# Fitting a helical minibinder to a PqqD family protein

The site on this target, a PqqD family protein from Chloroflexota, is a mostly helical surface where methionines, leucines and aromatic rings lie among polar and acidic groups. Covering nonpolar surface is favorable, but taking water away from a polar group is costly unless it finds a new partner. An 82-residue minibinder has to balance the two.

Target sequence: MTQNAMFSGLVIDERGNAVEVSQVGDRACYVVNDDGFHRHIDAEMVDRQVLRFMRGQVEGQRDLAVTSMLDMLGQDDIFTKAAIESSIDNMEDAVGNPIPQDALQWLGMLGFQIVINEQGEVQEINLPAGGIEEE

Starting binder: NKKKIIKRFKKVMKKLADSTEDEKIKKVYKIAAKIGADMLKDFFKEYEDEEDEEFKLKRLLNLLPWILSLIRHRVKQVLKNQ

Predicted starting complex, target first:
Amino acid sequence: MTQNAMFSGLVIDERGNAVEVSQVGDRACYVVNDDGFHRHIDAEMVDRQVLRFMRGQVEGQRDLAVTSMLDMLGQDDIFTKAAIESSIDNMEDAVGNPIPQDALQWLGMLGFQIVINEQGEVQEINLPAGGIEEE
Amino acid sequence: NKKKIIKRFKKVMKKLADSTEDEKIKKVYKIAAKIGADMLKDFFKEYEDEEDEEFKLKRLLNLLPWILSLIRHRVKQVLKNQ
Repeated sequence: MTQNAMFSGLVIDERGNAVEVSQVGDRACYVVNDDGFHRHIDAEMVDRQVLRFMRGQVEGQRDLAVTSMLDMLGQDDIFTKAAIESSIDNMEDAVGNPIPQDALQWLGMLGFQIVINEQGEVQEINLPAGGIEEE
Repeated sequence: NKKKIIKRFKKVMKKLADSTEDEKIKKVYKIAAKIGADMLKDFFKEYEDEEDEEFKLKRLLNLLPWILSLIRHRVKQVLKNQ
């Protein structure tokens, strides 16, 4: 059983310190420093919370999202629509799939951050100012 | 065809930007067009050698809602701060 951390380099603790990724067996973990004690938190636990939050954003304007995706794909058939709706409903199933390294770099330059506590509970998801390096 | 999808993505972002008079929200969609296009280019480069078209479509369908979620989150932040 192999999994990847989806948001390597984008996770911080509540004090603003970078949270690193470590491999424990075939599982990726976020490593939180709790006053000198290194807590290894299963990356799936954190990543699922983030994906659940992201699904909530799409659900807030589901019809717009589905229409936009159909337009982007250049399709309007009922099978494509069903596939799109299924992907929205099952966004948490993306856990363990790496996003491209260049995309992680772009998100970091935009200031995308996930704040977790020592138990691996997501406290904040930040995307400040719409991209500091747009210029 | 990857170039058509990227072109349509940018067209969708422009349509969303044109649908509002709020200049801060227009800027969100304009930035999203640039960043999302770069993410899509990286996606297609990563799967350039992949022969399984259904697998590529599934991975693309995982990526697009993620991008739209980030855009929606930023729009909501802009609206909240007004």

All structures and binding effects described here are computer predictions, not laboratory measurements.

The binder lays its third helix along the site, flanked by helices 1 and 2. Each step mutates the running best and is compared with it. Mutated residues always belong to the binder, and the residues they contact belong to the target.

## Step 1: P65N + R72Q

In helix 3, Pro65 rests against the target's Met69, Ile88 and Met91, while Arg72 lies along Gln57 and Gln61.

The mutant is predicted to bind better and becomes the running best. Asn65 gives up Ile88 but hydrogen-bonds to Ser87, and Gln72 keeps the same partners. The new bond may help, as may removing a proline from a helix, though the two mutations are not separated.

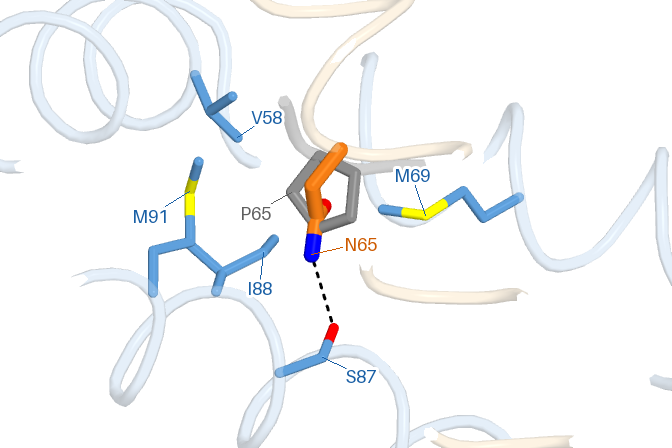
P65N beside Met69, Ser87, Ile88 and Met91, with the old side chain gray, the new one orange and target residues blue. Here and below, any dashes link polar atoms that lie close in one sampled model; some don't hold up in repeat predictions, and the text doesn't count them.

## Step 2: N65K + W66I + R74A

All three sit in helix 3. Asn65 bonds to Ser87 and touches Met69 and Met91, Trp66 covers Phe7, Leu51, Met54 and Ile99, and Arg74 meets Leu127 and Ala129.

Predicted binding is far worse, so Step 1 remains the running best. Lys65 still bonds to Ser87 but leaves Met69, Ile66 reaches only Met54 and Ile99, and Ala74 just grazes Leu127. A charge beside Met91 could be costly, as could the lost packing.

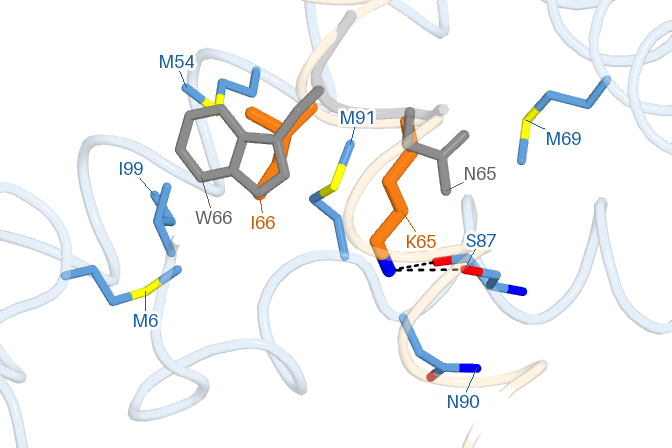
N65K and W66I near the target's Met54, Ser87, Met91 and Ile99.

## Step 3: K3E + W66I + Q72R

Lys3, in helix 1, has no lasting target contact. Trp66 occupies its nonpolar patch, and Gln72 lies against Gln57 and Gln61.

This combination is predicted to bind better and is carried forward. Glu3 also stays off the target, Ile66 touches Met54 and Ile99, and Arg72 meets Gly60 and Gln61. The binder's Arg59 picks up a hydrogen bond to Asn97, but other bonds vanish, leaving the gain without a clear explanation. W66I now seems unlikely to have caused the Step 2 loss alone.

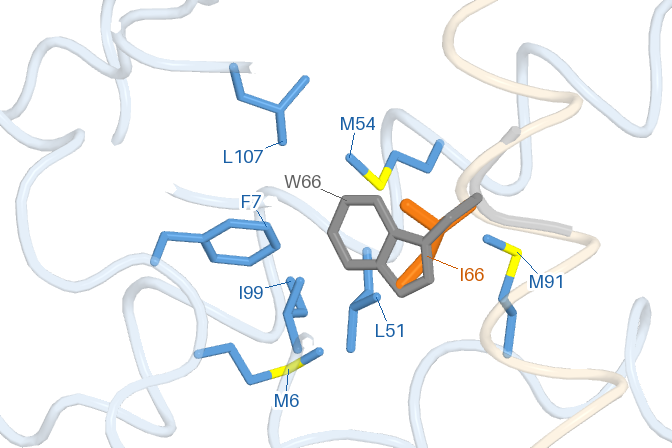
W66I among the target's Phe7, Leu51, Met54 and Ile99.

## Step 4: I5L + L16K + L60N

In helix 1, Ile5 brushes Met72 and Leu73, and Leu16 presses on Leu64. Leu60, in helix 3, skims Leu73.

The design is predicted to bind far worse and is dropped. Leu5 settles against Met72, but Lys16 hardly reaches Leu64 and Asn60 loses contact. Making two leucines polar probably weakens the nonpolar interface, and possibly the binder's own core.

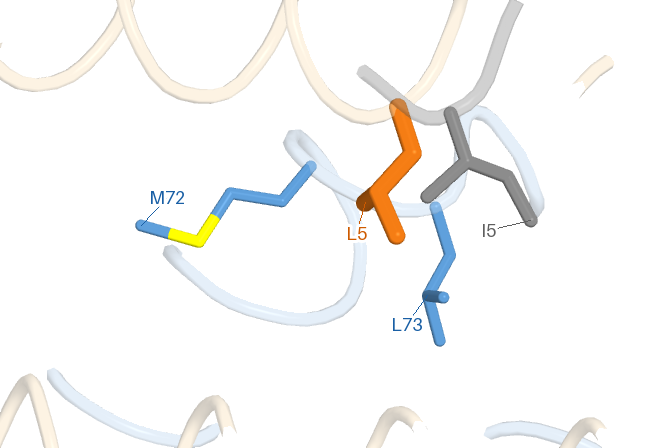
I5L next to the target's Met72 and Leu73.

## Step 5: I5T + L70V + R74M

Ile5 again sits at the fringe. In helix 3, Leu70 contacts Met54, Leu107 and Phe112, and Arg74 contacts Leu127.

Predicted binding is about the same, and the running best stays. Thr5 grazes Met72, Val70 touches Leu107 and Leu127, and Met74 reaches Leu127 and Ile132. One set of nonpolar contacts seems to substitute for another.

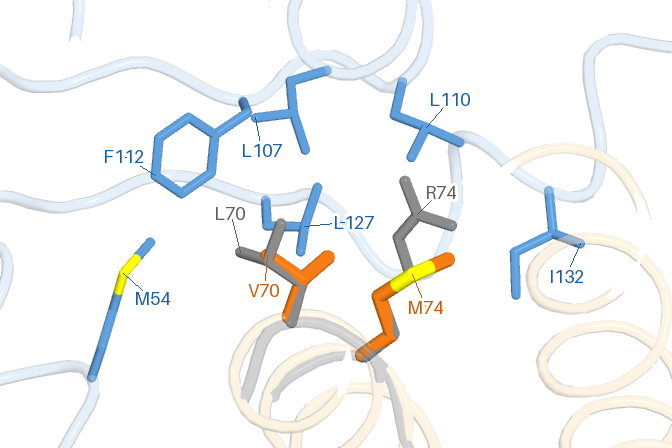
L70V and R74M with the target's Leu107, Phe112, Leu127 and Ile132.

## Step 6: I66L + L68M

Ile66 leans on Met54 and Ile99, and nearby Leu68 on the target's Ala65 and Met69.

The prediction hardly moves, so neither mutation is kept. Leu66 retains Met54 and Met68 retains Ala65. Hydrogen bonds to the target backbone return elsewhere, perhaps offsetting the thinner packing.

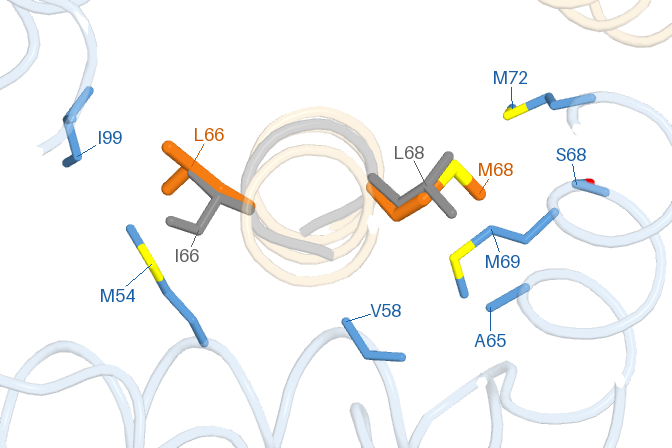
I66L and L68M near the target's Met54, Ala65, Met69 and Ile99.

## Step 7: D38M + N65I + H73M

Asp38, in helix 2, has no stable partner here. Asn65 bonds to Ser87 between the methionines, and His73 in helix 3 touches Phe53, Gln57 and Leu127.

The result is predicted to bind better and takes over as the running best. Met38 lies on Trp106, and Ile65 fits against Met69, Ser87, Ile88 and Met91. The binder's Met73 spans Phe53 and the stretch from Ile125 to Leu127. Burying more nonpolar surface is the likely benefit, shared in unknown proportions.

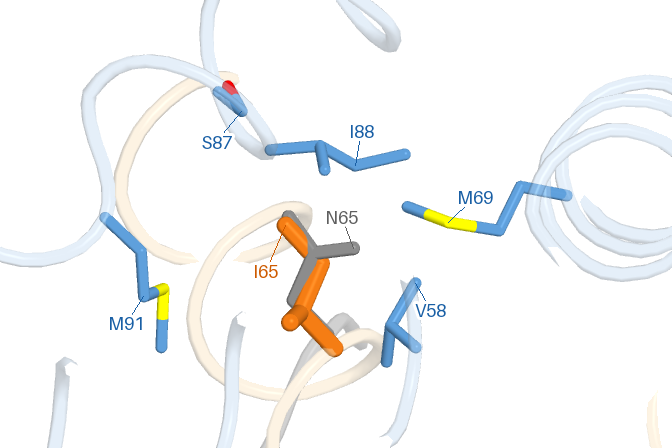
N65I amid the target's Met69, Ser87, Ile88 and Met91.

## Step 8: I5V + E46L + K76E

Ile5 lightly touches Met72 and Leu73, Glu46 in helix 2 skims Pro100, and Lys76 in helix 3 hydrogen-bonds to Gln57.

Binding is predicted to be essentially unchanged, leaving Step 7 in place. Val5 remains marginal, Leu46 meets Pro98 and Pro100, and Glu76 loses the bond. Small gains and losses at the rim may cancel.

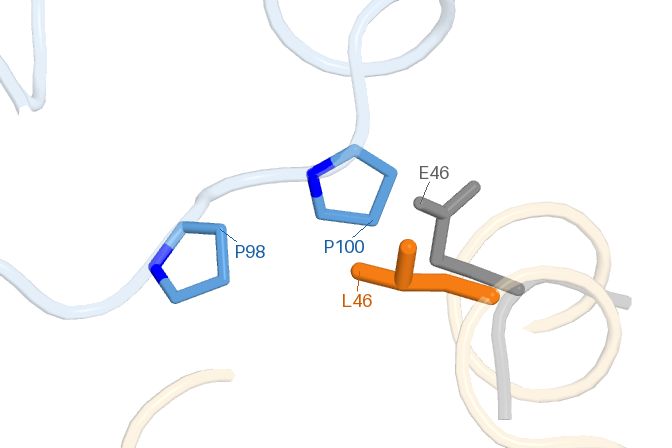
L46 replaces glutamate in E46L, shown beside the target's Pro98 and Pro100.

## Step 9: M39V + L68I + Q77K

Met39, in helix 2, contacts Ala103, Trp106 and Leu107. Leu68 touches Ala65 and Met69, and Gln77 in helix 3 bonds to the Leu127 backbone.

The mutant is predicted to bind about as well and is not adopted. Val39 keeps only Ala103, Ile68 keeps only Met69, and Lys77 loses the bond. The contacts do not explain why these losses cost so little.

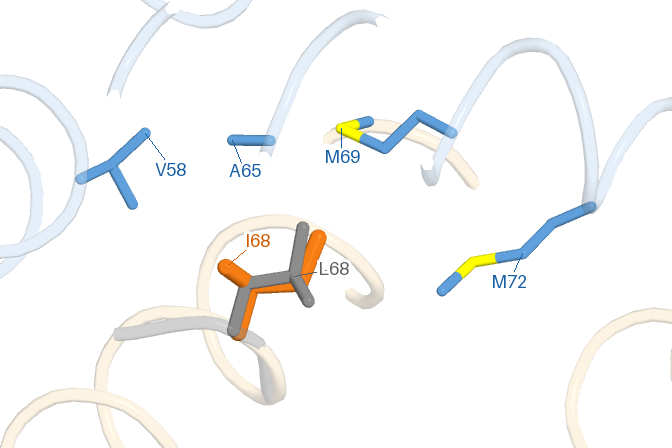
L68I near the target's Val58, Ala65, Met69 and Met72.

## Step 10: R8N + I31Q + M38F

Arg8, in helix 1, runs along the target's Met72, Leu73 and Gly74. In helix 2, Ile31 has no regular partner and Met38 covers Trp106.

No real change in binding is predicted, and the running best holds. Asn8 touches Met72 and bonds to its backbone, Gln31 grazes Leu110 and Ile132, and Phe38 stays on Trp106. The tryptophan apparently accepts either a ring or a flexible nonpolar chain.

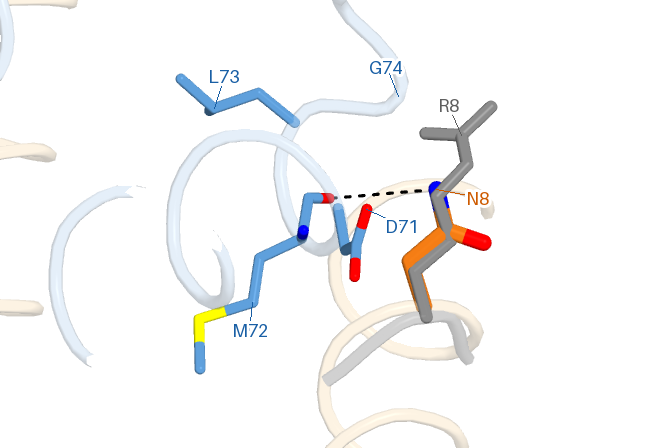
R8N beside the target's Asp71, Met72, Leu73 and Gly74.

## Step 11: I65N + R74M

Ile65 nestles among Met69, Ser87, Ile88 and Met91. Arg74 touches Leu127 and Ala129 and bonds to the backbone of Leu127 and Pro128.

Predicted binding stays level, so the pair is set aside. Asn65 trades Ile88 for the Ser87 hydrogen bond, and Met74 contacts Leu127 and Ile132. Bonding and packing may be comparable options here, which cautions against crediting Step 7 to Ile65 alone.

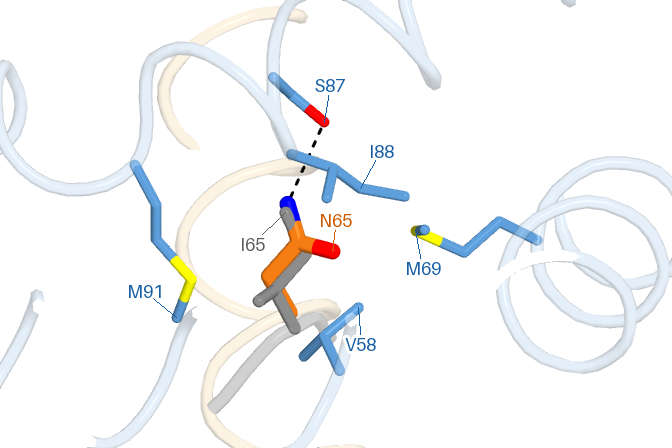
I65N with the target's Met69, Ser87, Ile88 and Met91.

## Step 12: K27R + I66G + L70R

Lys27, in helix 2, brushes Glu133. Ile66 contacts Met54, Met91 and Ile99, and Leu70 contacts Leu107 and Phe112.

This variant is predicted to bind worse and is discarded. Arg27 bonds to the Glu133 backbone. Arg70 bonds to the Leu110 and Gly111 backbone and forms a salt bridge with Glu133, but leaves its former partners, while Gly66 scarcely touches anything. The new polar links probably cannot repay the lost packing, and glycine may also loosen the helix.

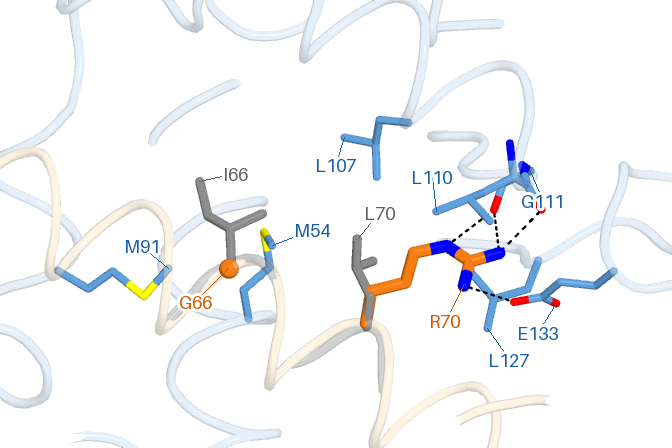
I66G and L70R with the target's Met54, Met91, Leu107, Leu110 and Glu133.

## Step 13: R8H + N62K

Arg8 contacts the target from Met72 to Gly74, and Asn62 in helix 3 touches Ala94.

The predicted effect is neutral, and nothing is carried forward. His8 retains Met72, while Lys62 keeps Ala94 and bonds to the backbone of Ser87 and Asn90. Such bonds may gain little where water competes for them.

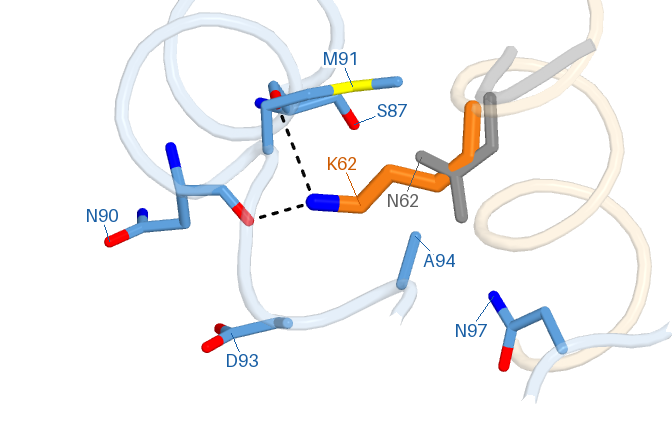
N62K near the target's Ser87, Asn90 and Ala94.

## Step 14: I35K + L61T + I65T

Ile35, in helix 2, covers Trp106 and Leu110. In helix 3, Leu61 contacts Met69, Ala83, Ile84 and Ser87, next to Ile65 in its pocket.

Far worse binding is predicted, and the running best is retained. Lys35 loses Leu110, and both threonines lose Met69, although Thr65 bonds to Ser87. Stripping nonpolar bulk from two regions is the likely cause. Since polar Asn65 is tolerated, positions 35 and 61 deserve particular suspicion.

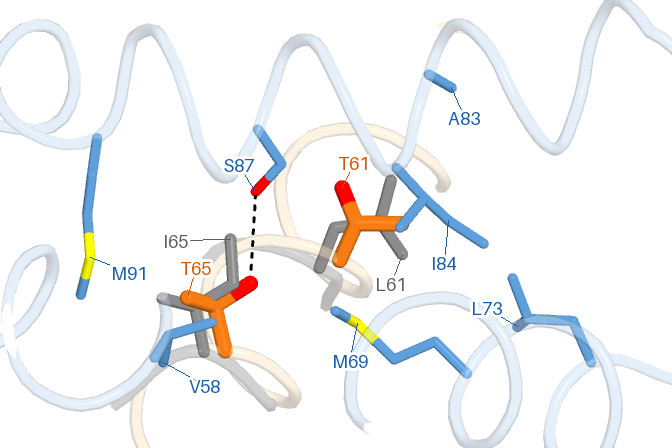
L61T and I65T with the target's Met69, Ile84, Ser87 and Met91.

## Step 15: I5L + N62D + M73L

Ile5 skims the target's Met72 and Leu73, and Asn62 touches Ala94. The binder's Met73 spans Phe53, Ile125, Asn126 and Leu127.

The design is predicted to bind much as before and is not kept. Leu5 and Asp62 mirror the old contacts, while the binder's Leu73 holds only Phe53, which may be enough. Tolerance of I5L also points to the other mutations in Step 4.

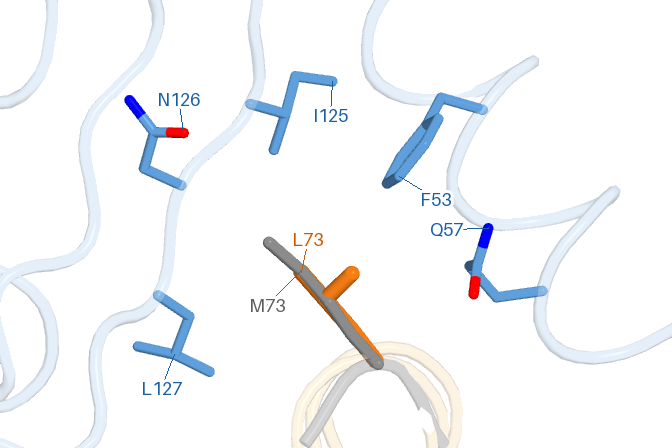
M73L beside the target's Phe53, Ile125, Asn126 and Leu127.

## Step 16: M39E + K76A

Met39 lies against Ala103, Trp106 and Leu107, and Lys76 bonds to Gln57.

Predicted binding is worse, so both are dropped. Glu39 still touches Ala103 and Trp106, while Ala76 makes no contact. Val39 and the loss of the Gln57 bond were each tolerated in earlier combinations, so the likelier culprit is a carboxylate on nonpolar surface near the target's acidic Asp102.

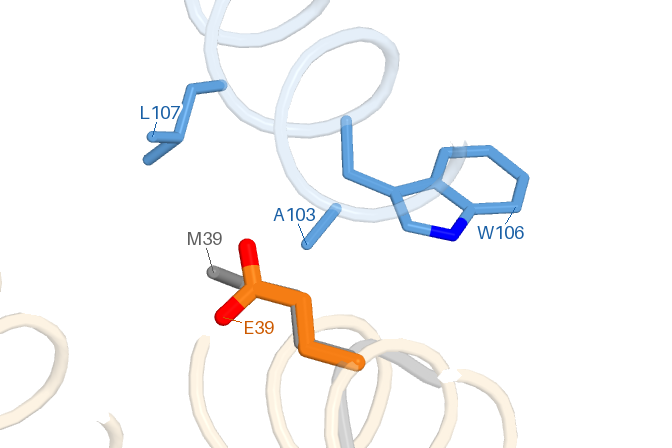
M39E against the target's Ala103, Trp106 and Leu107.

## Step 17: M38N + R59K + I65G

Met38 covers Trp106, Arg59 in helix 3 bonds to Asn97, and Ile65 sits between Met69 and Met91.

The mutant is predicted to bind worse and is not adopted. Lys59 preserves the bond, but Asn38 leaves Trp106 and Gly65 only grazes its neighbors. Uncovering both patches probably explains the loss, perhaps along with a more flexible helix.

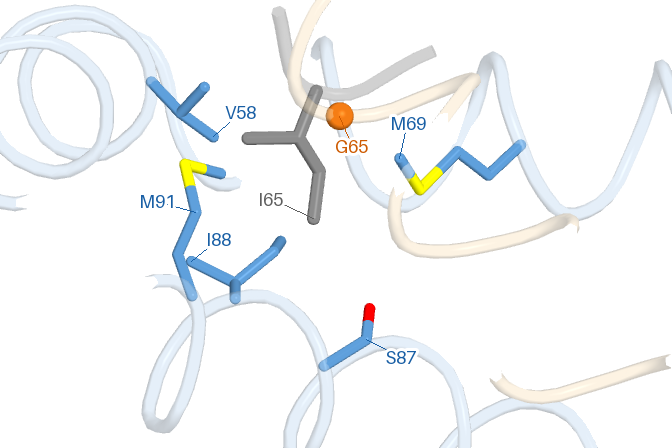
I65G among the target's Val58, Met69, Ile88 and Met91.

## What this target wants

The best design overall comes from Step 7 and differs from the start by K3E + D38M + P65I + W66I + H73M. It is predicted to bind far better than the start, with a confidently modelled interface.

Final binder: NKEKIIKRFKKVMKKLADSTEDEKIKKVYKIAAKIGAMMLKDFFKEYEDEEDEEFKLKRLLNLLIIILSLIRMRVKQVLKNQ

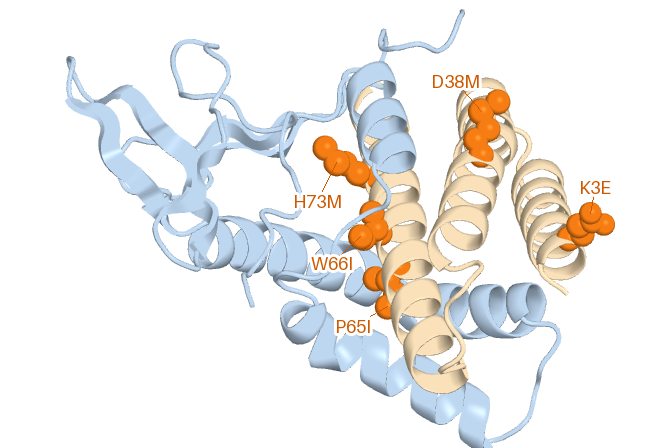
The whole final complex, with the target pale blue, the binder pale orange and side chains that differ from the start as orange spheres.

The predictions favor a largely nonpolar face on helix 3, although no mutation is tested alone. Binder positions 61, 64 and 68 present leucines to the target's Met69. Position 65 suits isoleucine, or asparagine bonded to Ser87. Position 66 favors an aliphatic side chain against Met54, position 70 leucine or valine against Leu107, and position 73 methionine or leucine against Phe53.

The flanking helices extend this face. Binder Phe9 and Val12 cover the target's Met72, Leu16 covers Leu64, and nonpolar residues at 35, 38 and 39 cover the region around Trp106. Binder positions 5, 8, 62 and 76 are more forgiving, and extra hydrogen bonds at the rim bring no clear predicted gain.

The predictions argue against charges at binder positions 16, 35, 39, 65 and 70, glycine at 65 or 66, and small polar replacements for Leu60, Leu61 or Met38. Above all, they favor keeping the target's nonpolar surface covered, even when giving it up would buy a hydrogen bond or a salt bridge.